The starting design was a nanobody set against the damage-inducible protein DinB from Pseudomonadota.

Target sequence: MSTSSLLTSLFEYKAWANQELLVGVRDIDAEAHPKMHKLAIRLLNHTHVVDRIFAAHLIGEAHDYTASNTPDTPTLGELAERVRASDAWYIDYIASLTAPQLAESIAFTFTDGQQGRMSREEILAHLITHGGYHRGMIGRMLSELKLKPPRDVFTGYLHHIEIERRRLP

Starting design: QVQLVEYGGGSVQAGGYLRLSCVASGSISSFFSVGWYRQAPGKERELVASIVGKSVLLYADSVKGRFTISRDNAKNTVYLQMNSLKPEDTAVYYCAAGTFKDPDKIYWGQGTQVTVSS

Here is the predicted structure of the unmutated complex.
Amino acid sequence: MSTSSLLTSLFEYKAWANQELLVGVRDIDAEAHPKMHKLAIRLLNHTHVVDRIFAAHLIGEAHDYTASNTPDTPTLGELAERVRASDAWYIDYIASLTAPQLAESIAFTFTDGQQGRMSREEILAHLITHGGYHRGMIGRMLSELKLKPPRDVFTGYLHHIEIERRRLP
Amino acid sequence: QVQLVEYGGGSVQAGGYLRLSCVASGSISSFFSVGWYRQAPGKERELVASIVGKSVLLYADSVKGRFTISRDNAKNTVYLQMNSLKPEDTAVYYCAAGTFKDPDKIYWGQGTQVTVSS
């Protein structure tokens, strides 16, 4: 499996995991648990904003984000639509990259003003690990509310969608 | 700033077709997303179809197989071909665009009315 193929699989998994988690957050009773509902949305929105910041860096464009979250909290429907589009963009972006482009260093400025330099593939790996970290926190919040968190497991995902490749002899 | 102008709305009988176009003031090939939303009376605005990045096409389930989004980068124009129209497709159709600078800020056209009579 090439780096490009692995990253494609990981971002397809991320897109699936995000959609499953958005369904889970929708199931929170916002009237009974308004603070937990808002916190779940704000954590997922934070992940989304970081994804958009790095998308701008990856393509060499400026962005207007001044922090790694927004002052306002979107509605869950607004966030779901934005996450769906952003995850689709990343899958398409990765498919367009050659191996030299994946290894190419990108210079950028973090939102706190510090300078950074990472390869495209390192940035993409960061977005996977960062997304998993925050999805795990939201999954724990669902469990505390006696809701069933998504089965957010990459190995399980691969065995569901790649049945033939995973078949034992 | 992104300016968007819609064309091609009108009235048709059920089963008919229309083609909407949206002319943008900037290069649409460099947008994060460009597409179409619609709003029926008394309902919230909903996504109809969009082009995300270079080649990703997203459609609402209610229009899949009937509507086709495309673009002509040389003309900075996005098209919505609307076939097999139904009365429930009656709405104001808005062209919409997002940029990489702030992709969560949607630039909207003024809208064009589509009316499908039974």

Residues are numbered sequentially along each chain, not by an antibody scheme. All structures and effects on binding were computed, and none was measured.

The nanobody sat across target helices and an adjoining loop. Its Phe32 (CDR1), Val52 (CDR2) and Phe100 (CDR3) gathered around the target's Trp89. CDR2 also reached the target's Asp92, while CDR3 ran past His48, Arg52 and the loop carrying Asp64 and Tyr65. This design was the first reference, the best so far, on which substitutions were made.

## Trial 1

S55T+L58A+K101F was predicted to weaken binding greatly. In CDR2, Ser55 had hydrogen-bonded to the target's Asp92, and Leu58 had grazed Arg84 and Ala85. In CDR3, Lys101 had formed a salt bridge with the target's Asp64, which phenylalanine cannot do. The variant had no reliable pose, and no single substitution could be blamed.

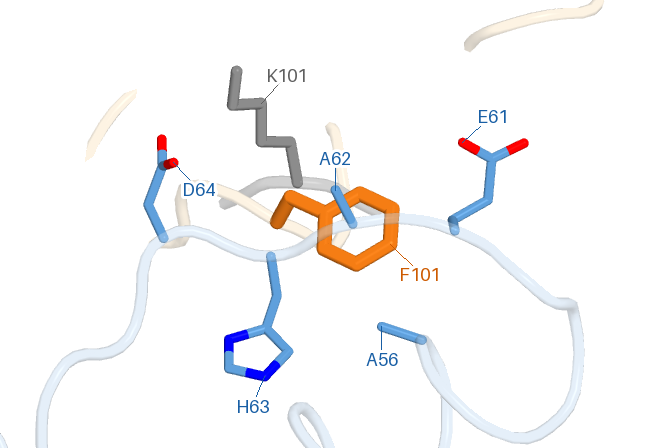
K101F laid onto the reference pose near target Glu61 and Asp64, with the old side chain gray, the new one orange and target residues blue. Each close-up shows one of several predicted models, with close polar atoms joined by dashes; the description keeps to bonds found in a majority of the models.

## Trial 2

For D104N, the predicted verdict was a loss. Asp104 in CDR3 had hydrogen-bonded to the target's His48 and Tyr65 and rested against Arg82. Asparagine keeps the shape but drops the charge, which probably mattered beside that arginine. The variant could not be placed with confidence.

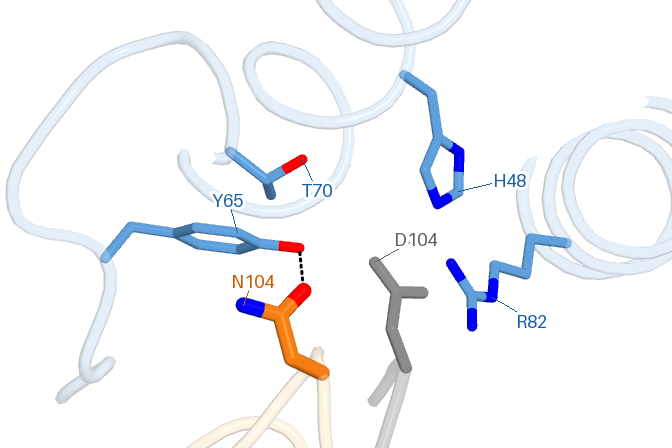
D104N with target His48, Tyr65 and Arg82.

## Trial 3

With V52F+Y59W+P103V, modelled binding appeared much diminished. Val52 had packed against the target's Ala85 and Trp89, Tyr59 in CDR2 had brushed Arg84, and Pro103 in CDR3 had lain against Arg52 and Tyr65. Larger rings may have crowded CDR2, or losing proline may have loosened CDR3, but no dependable pose emerged.

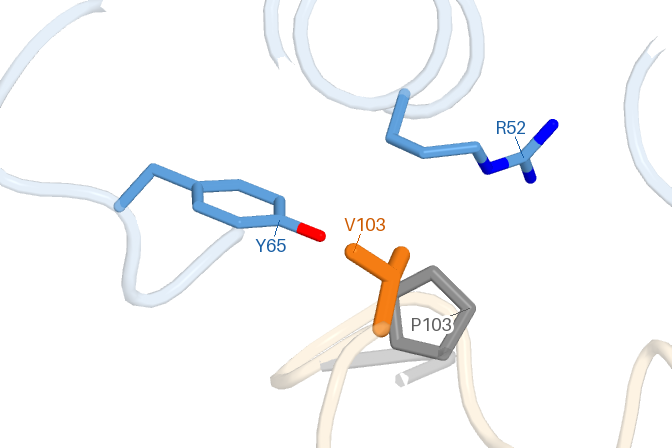
P103V laid onto the reference pose beside target Arg52 and Tyr65.

## Trial 4

K54E+S55Y+F100L gave a binder predicted to be far looser than the reference. The backbone of Lys54 and the neighbouring Ser55 had hydrogen-bonded to the target's Asp92, where a glutamate might be repelled. Leucine offers less surface than Phe100 had presented to the target's Ile59, Glu61 and Trp89. The pose was uncertain and the effects inseparable.

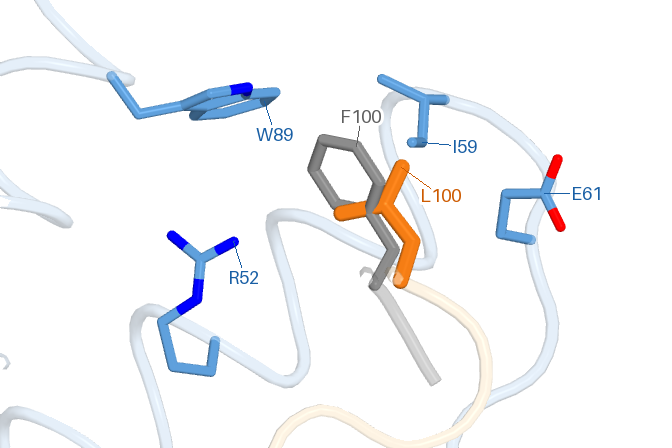
F100L laid onto the reference pose near target Ile59, Glu61 and Trp89.

## Trial 5

Relative to the reference, D102I made the predicted interaction much weaker. Asp102 in CDR3 had only skimmed the target's Asp64, so lost contacts hardly explained this, and no reliable pose was found. A branched, greasy side chain may suit this polar spot poorly.

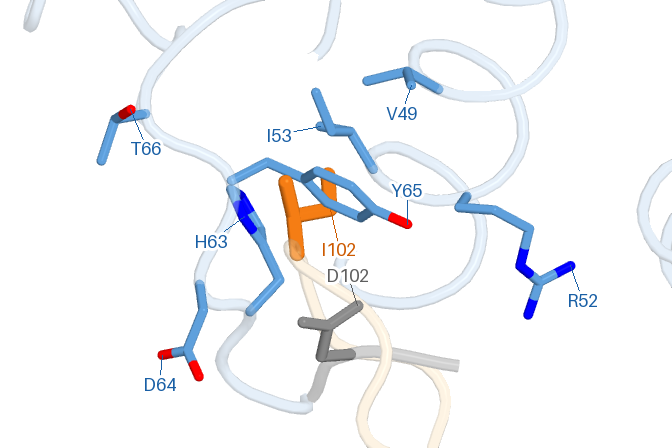
D102I laid onto the reference pose near target Arg52, Asp64 and Tyr65.

## Trial 6

F100G was predicted to weaken binding sharply. Glycine removed the ring that had packed against the target's Ile59, Glu61 and Trp89, and the binder no longer settled convincingly. That packing was probably an anchor, although glycine's flexibility could also have hurt.

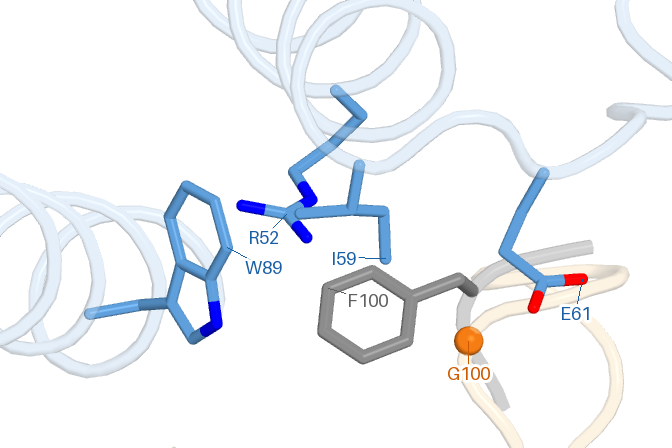
F100G laid onto the reference pose near target Ile59, Glu61 and Trp89.

## Trial 7

For F100W+K101R+D102S, the predicted verdict was a large gain. Trp100 kept the phenylalanine's contacts and extended to the target's Ala55. Arg101 preserved the salt bridge and backbone hydrogen bond with the target's Asp64 and added packing on Ala62. Ser102 hydrogen-bonded to Asp64, replacing an acid that had sat near another acid.

Elsewhere, the binder's Leu58 settled against the target's Ala85, while Phe32 left Ser86 and Lys54 and Ser55 lost their bonds to Asp92. Fuller packing and relief of charge repulsion were both plausible causes, though neither was isolated. This variant became the reference.

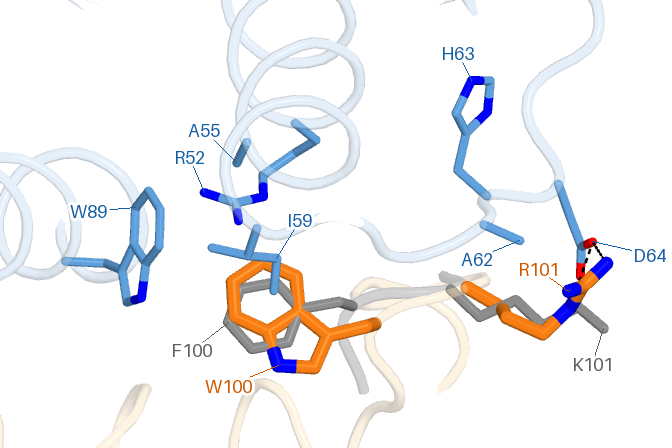
F100W+K101R with target Ala55, Ile59, Ala62, Asp64 and Trp89.

## Trial 8

In the presence of F32S+L58N+P103H, modelled binding fell steeply. Phe32 had packed on the target's Arg52 and Trp89, Leu58 on Ala85, and Pro103 on Arg52 and Tyr65. Each nonpolar side chain became a polar one, presumably at a cost in packing, but the resulting pose was unreliable.

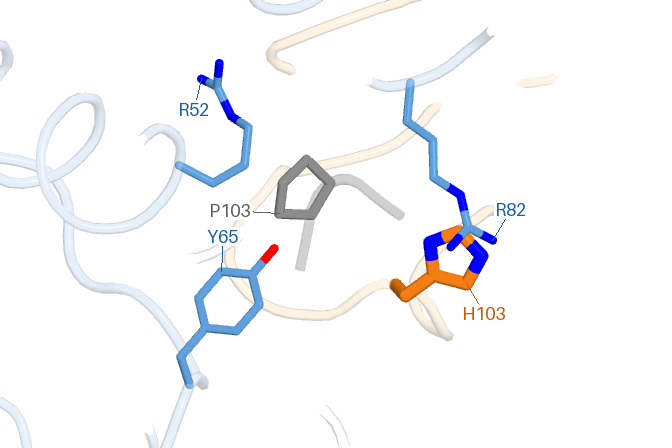
P103H laid onto the reference pose near target Arg52, Tyr65 and Arg82.

## Trial 9

V56I+S102T+D104Q left the binder far looser than the reference, by prediction. Val56 in CDR2 had touched the target's Ala88 and Asp92, and Ser102 had bonded to Asp64; each grew slightly. Glutamine could not keep the salt bridge that Asp104 now made with the target's Arg82. That charge loss was a likely contributor, though no firm pose supported the idea.

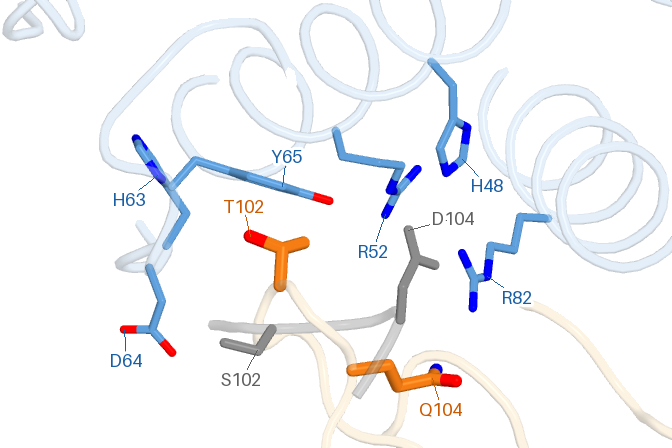
S102T+D104Q with target His48, Asp64 and Arg82.

## Trial 10

F32S alone made the predicted interaction much weaker, with no trustworthy pose. Serine is too small to cover the target's Arg52 and Trp89 as the phenylalanine ring had. This substitution could by itself have accounted for trial 8.

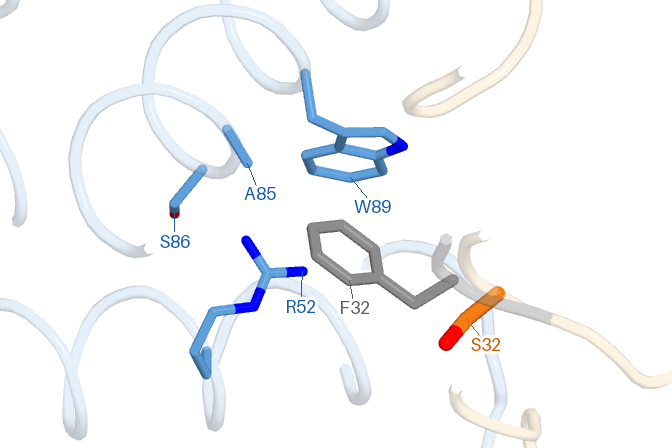
F32S laid onto the reference pose near target Arg52 and Trp89.

## Trial 11

D104N, tried on the current reference, was predicted to weaken binding greatly. Asn104 still lay against the target's Arg82, with a backbone hydrogen bond to it, and also bonded to Tyr65. However, the salt bridge to Arg82 and the bond to His48 were gone, and the binder's Arg101 slipped off Ala62. Neutral hydrogen bonds apparently could not replace the charge.

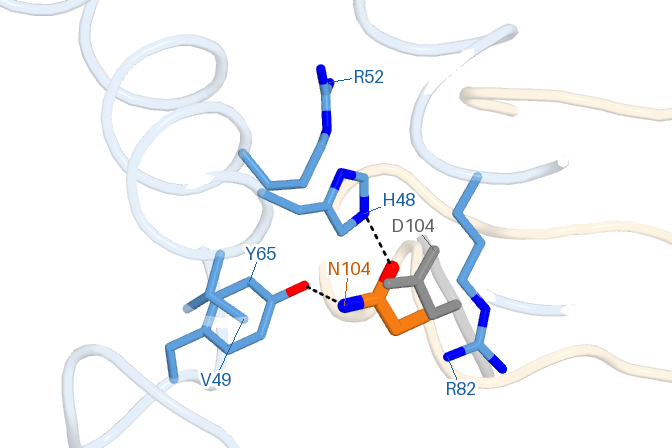
D104N with target His48, Arg52, Tyr65 and Arg82.

## Trial 12

For G98D, the computed verdict on binding was a large gain. Gly98 in CDR3 had made no steady contact, whereas Asp98 formed a salt bridge with the target's Arg52. The binder's Thr99 gained a backbone hydrogen bond to that arginine, Trp100 reached the target's Ala56, and Phe32 regained Ser86.

The salt bridges from Arg101 to the target's Asp64 and from Asp104 to Arg82 lapsed, with Asp104 now pairing with Arg52. Surrounding that arginine with acids seemingly outweighed those losses. This variant became the reference.

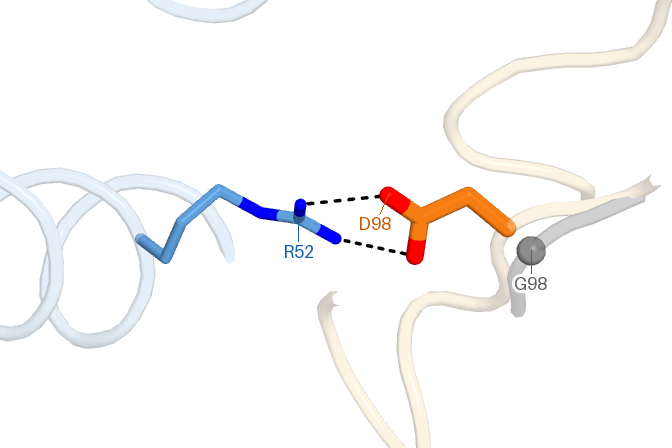
G98D beside target Arg52.

## Trial 13

With V52F, modelled binding appeared much diminished, and the pose became uncertain. Valine had fitted against the target's Ala85 and Trp89, where a phenyl ring was probably too bulky. The same crowding may have operated in trial 3.

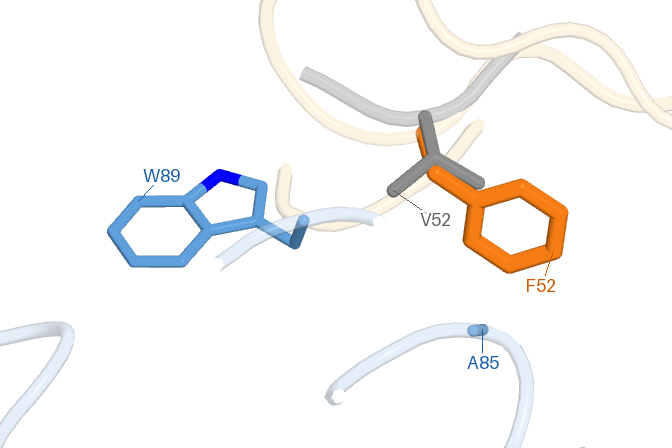
V52F with target Ala85 and Trp89.

## Trial 14

T99L gave a binder predicted to be about on par with the reference, which was retained. Leu99 only grazed the target's Arg52, losing the backbone bond made by Thr99. The target's Asp64 exchanged its hydrogen bond with Ser102 for a salt bridge with the binder's Lys105, and Asp104 bonded to the target's Tyr65. These changes may have offset one another.

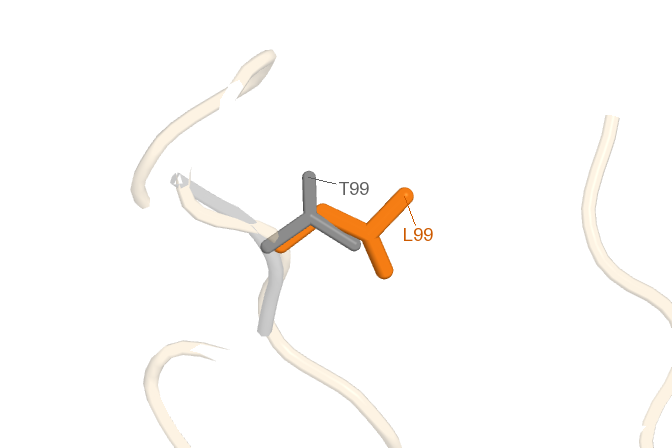
T99L, with no target residue close enough to be drawn.

## Trial 15

Relative to the reference, T99Q+S102R+D104I made the predicted interaction far weaker. Thr99 and Ser102 had bonded to the target's Arg52 and Asp64, respectively, and arginine added considerable bulk at 102. Isoleucine could keep neither of Asp104's polar links, to the target's His48 and Arg52. Losing the acid fitted earlier results, but there was no reliable pose to check.

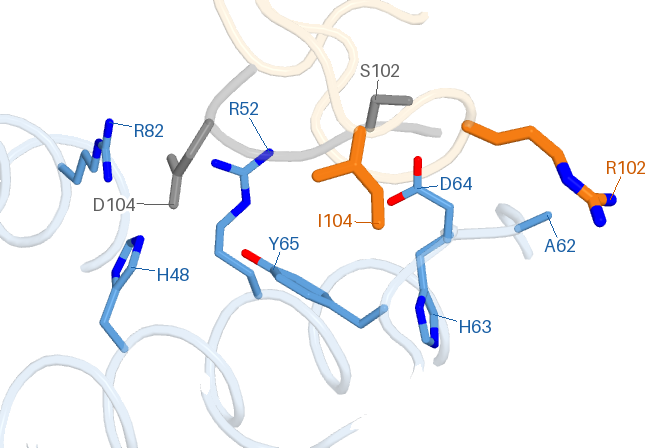
S102R+D104I laid onto the reference pose near target His48, Arg52, Asp64 and Arg82.

## Trial 16

F32S+Y59K+R101N was predicted to weaken binding severely, and its placement was doubtful. Tyr59 and Arg101 had made backbone hydrogen bonds to the target's Arg84 and Asp64, which other side chains could in principle preserve. Removing the Phe32 ring from the target's Arg52, Ala85, Ser86 and Trp89 may have been enough, given trial 10.

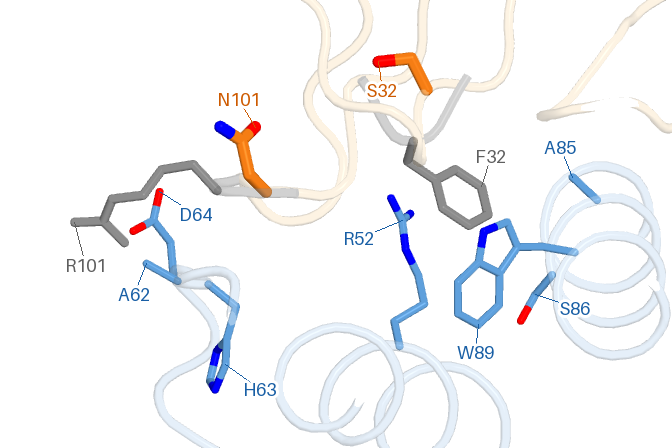
F32S+R101N with target Arg52, Asp64 and Trp89.

## Trial 17

For V52F+W100V+P103F, the predicted verdict was a large loss, without a credible pose. V52F had already fared badly alone. Valine could hardly span Trp100's patch on the target, from Ala55 to Trp89, and phenylalanine added bulk where Pro103 had met Arg52, His63 and Tyr65. Their separate costs remained unknown.

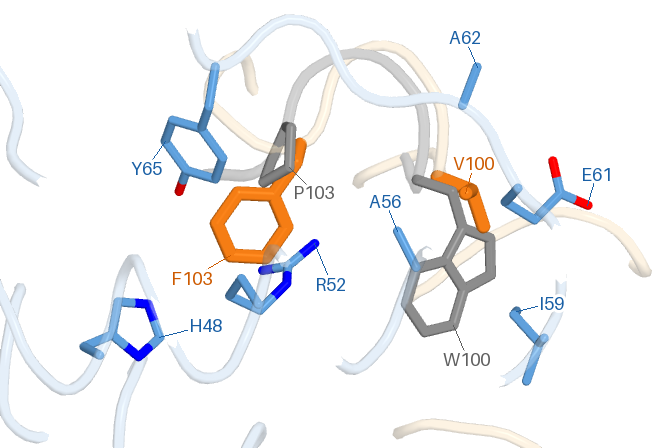
W100V+P103F laid onto the reference pose near target Arg52, Ile59 and Tyr65.

## The best design

The best design came from trial 12 and carried G98D+F100W+K101R+D102S. It was predicted to bind far better than the start, with a confidently modelled interface.

Final sequence: QVQLVEYGGGSVQAGGYLRLSCVASGSISSFFSVGWYRQAPGKERELVASIVGKSVLLYADSVKGRFTISRDNAKNTVYLQMNSLKPEDTAVYYCAADTWRSPDKIYWGQGTQVTVSS

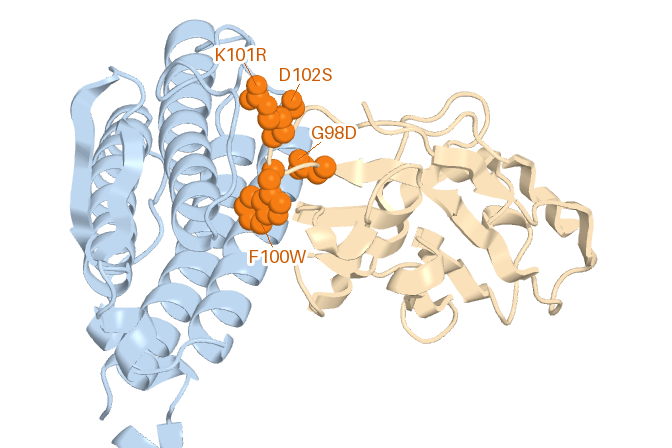
The final complex, with the target pale blue, the binder pale orange and side chains differing from the start as orange spheres.

## What the target wanted

The predictions favored aromatic binder residues at 32 and 100 around the target's Trp89, with tryptophan at 100 reaching Ala55, Ala56 and Ile59, and a compact valine at 52. They favored aspartates at 98 and 104 facing the target's Arg52, the latter also meeting His48 and Arg82. Arg101 and a small, polar Ser102 suited the target's Asp64 loop, though they arrived only together with Trp100. Pro103 was never changed alone, and position 99 tolerated leucine.

The changes to avoid, by these predictions, were stripping the ring from 32 or 100, enlarging 52 to phenylalanine, placing isoleucine at 102 and neutralizing 104.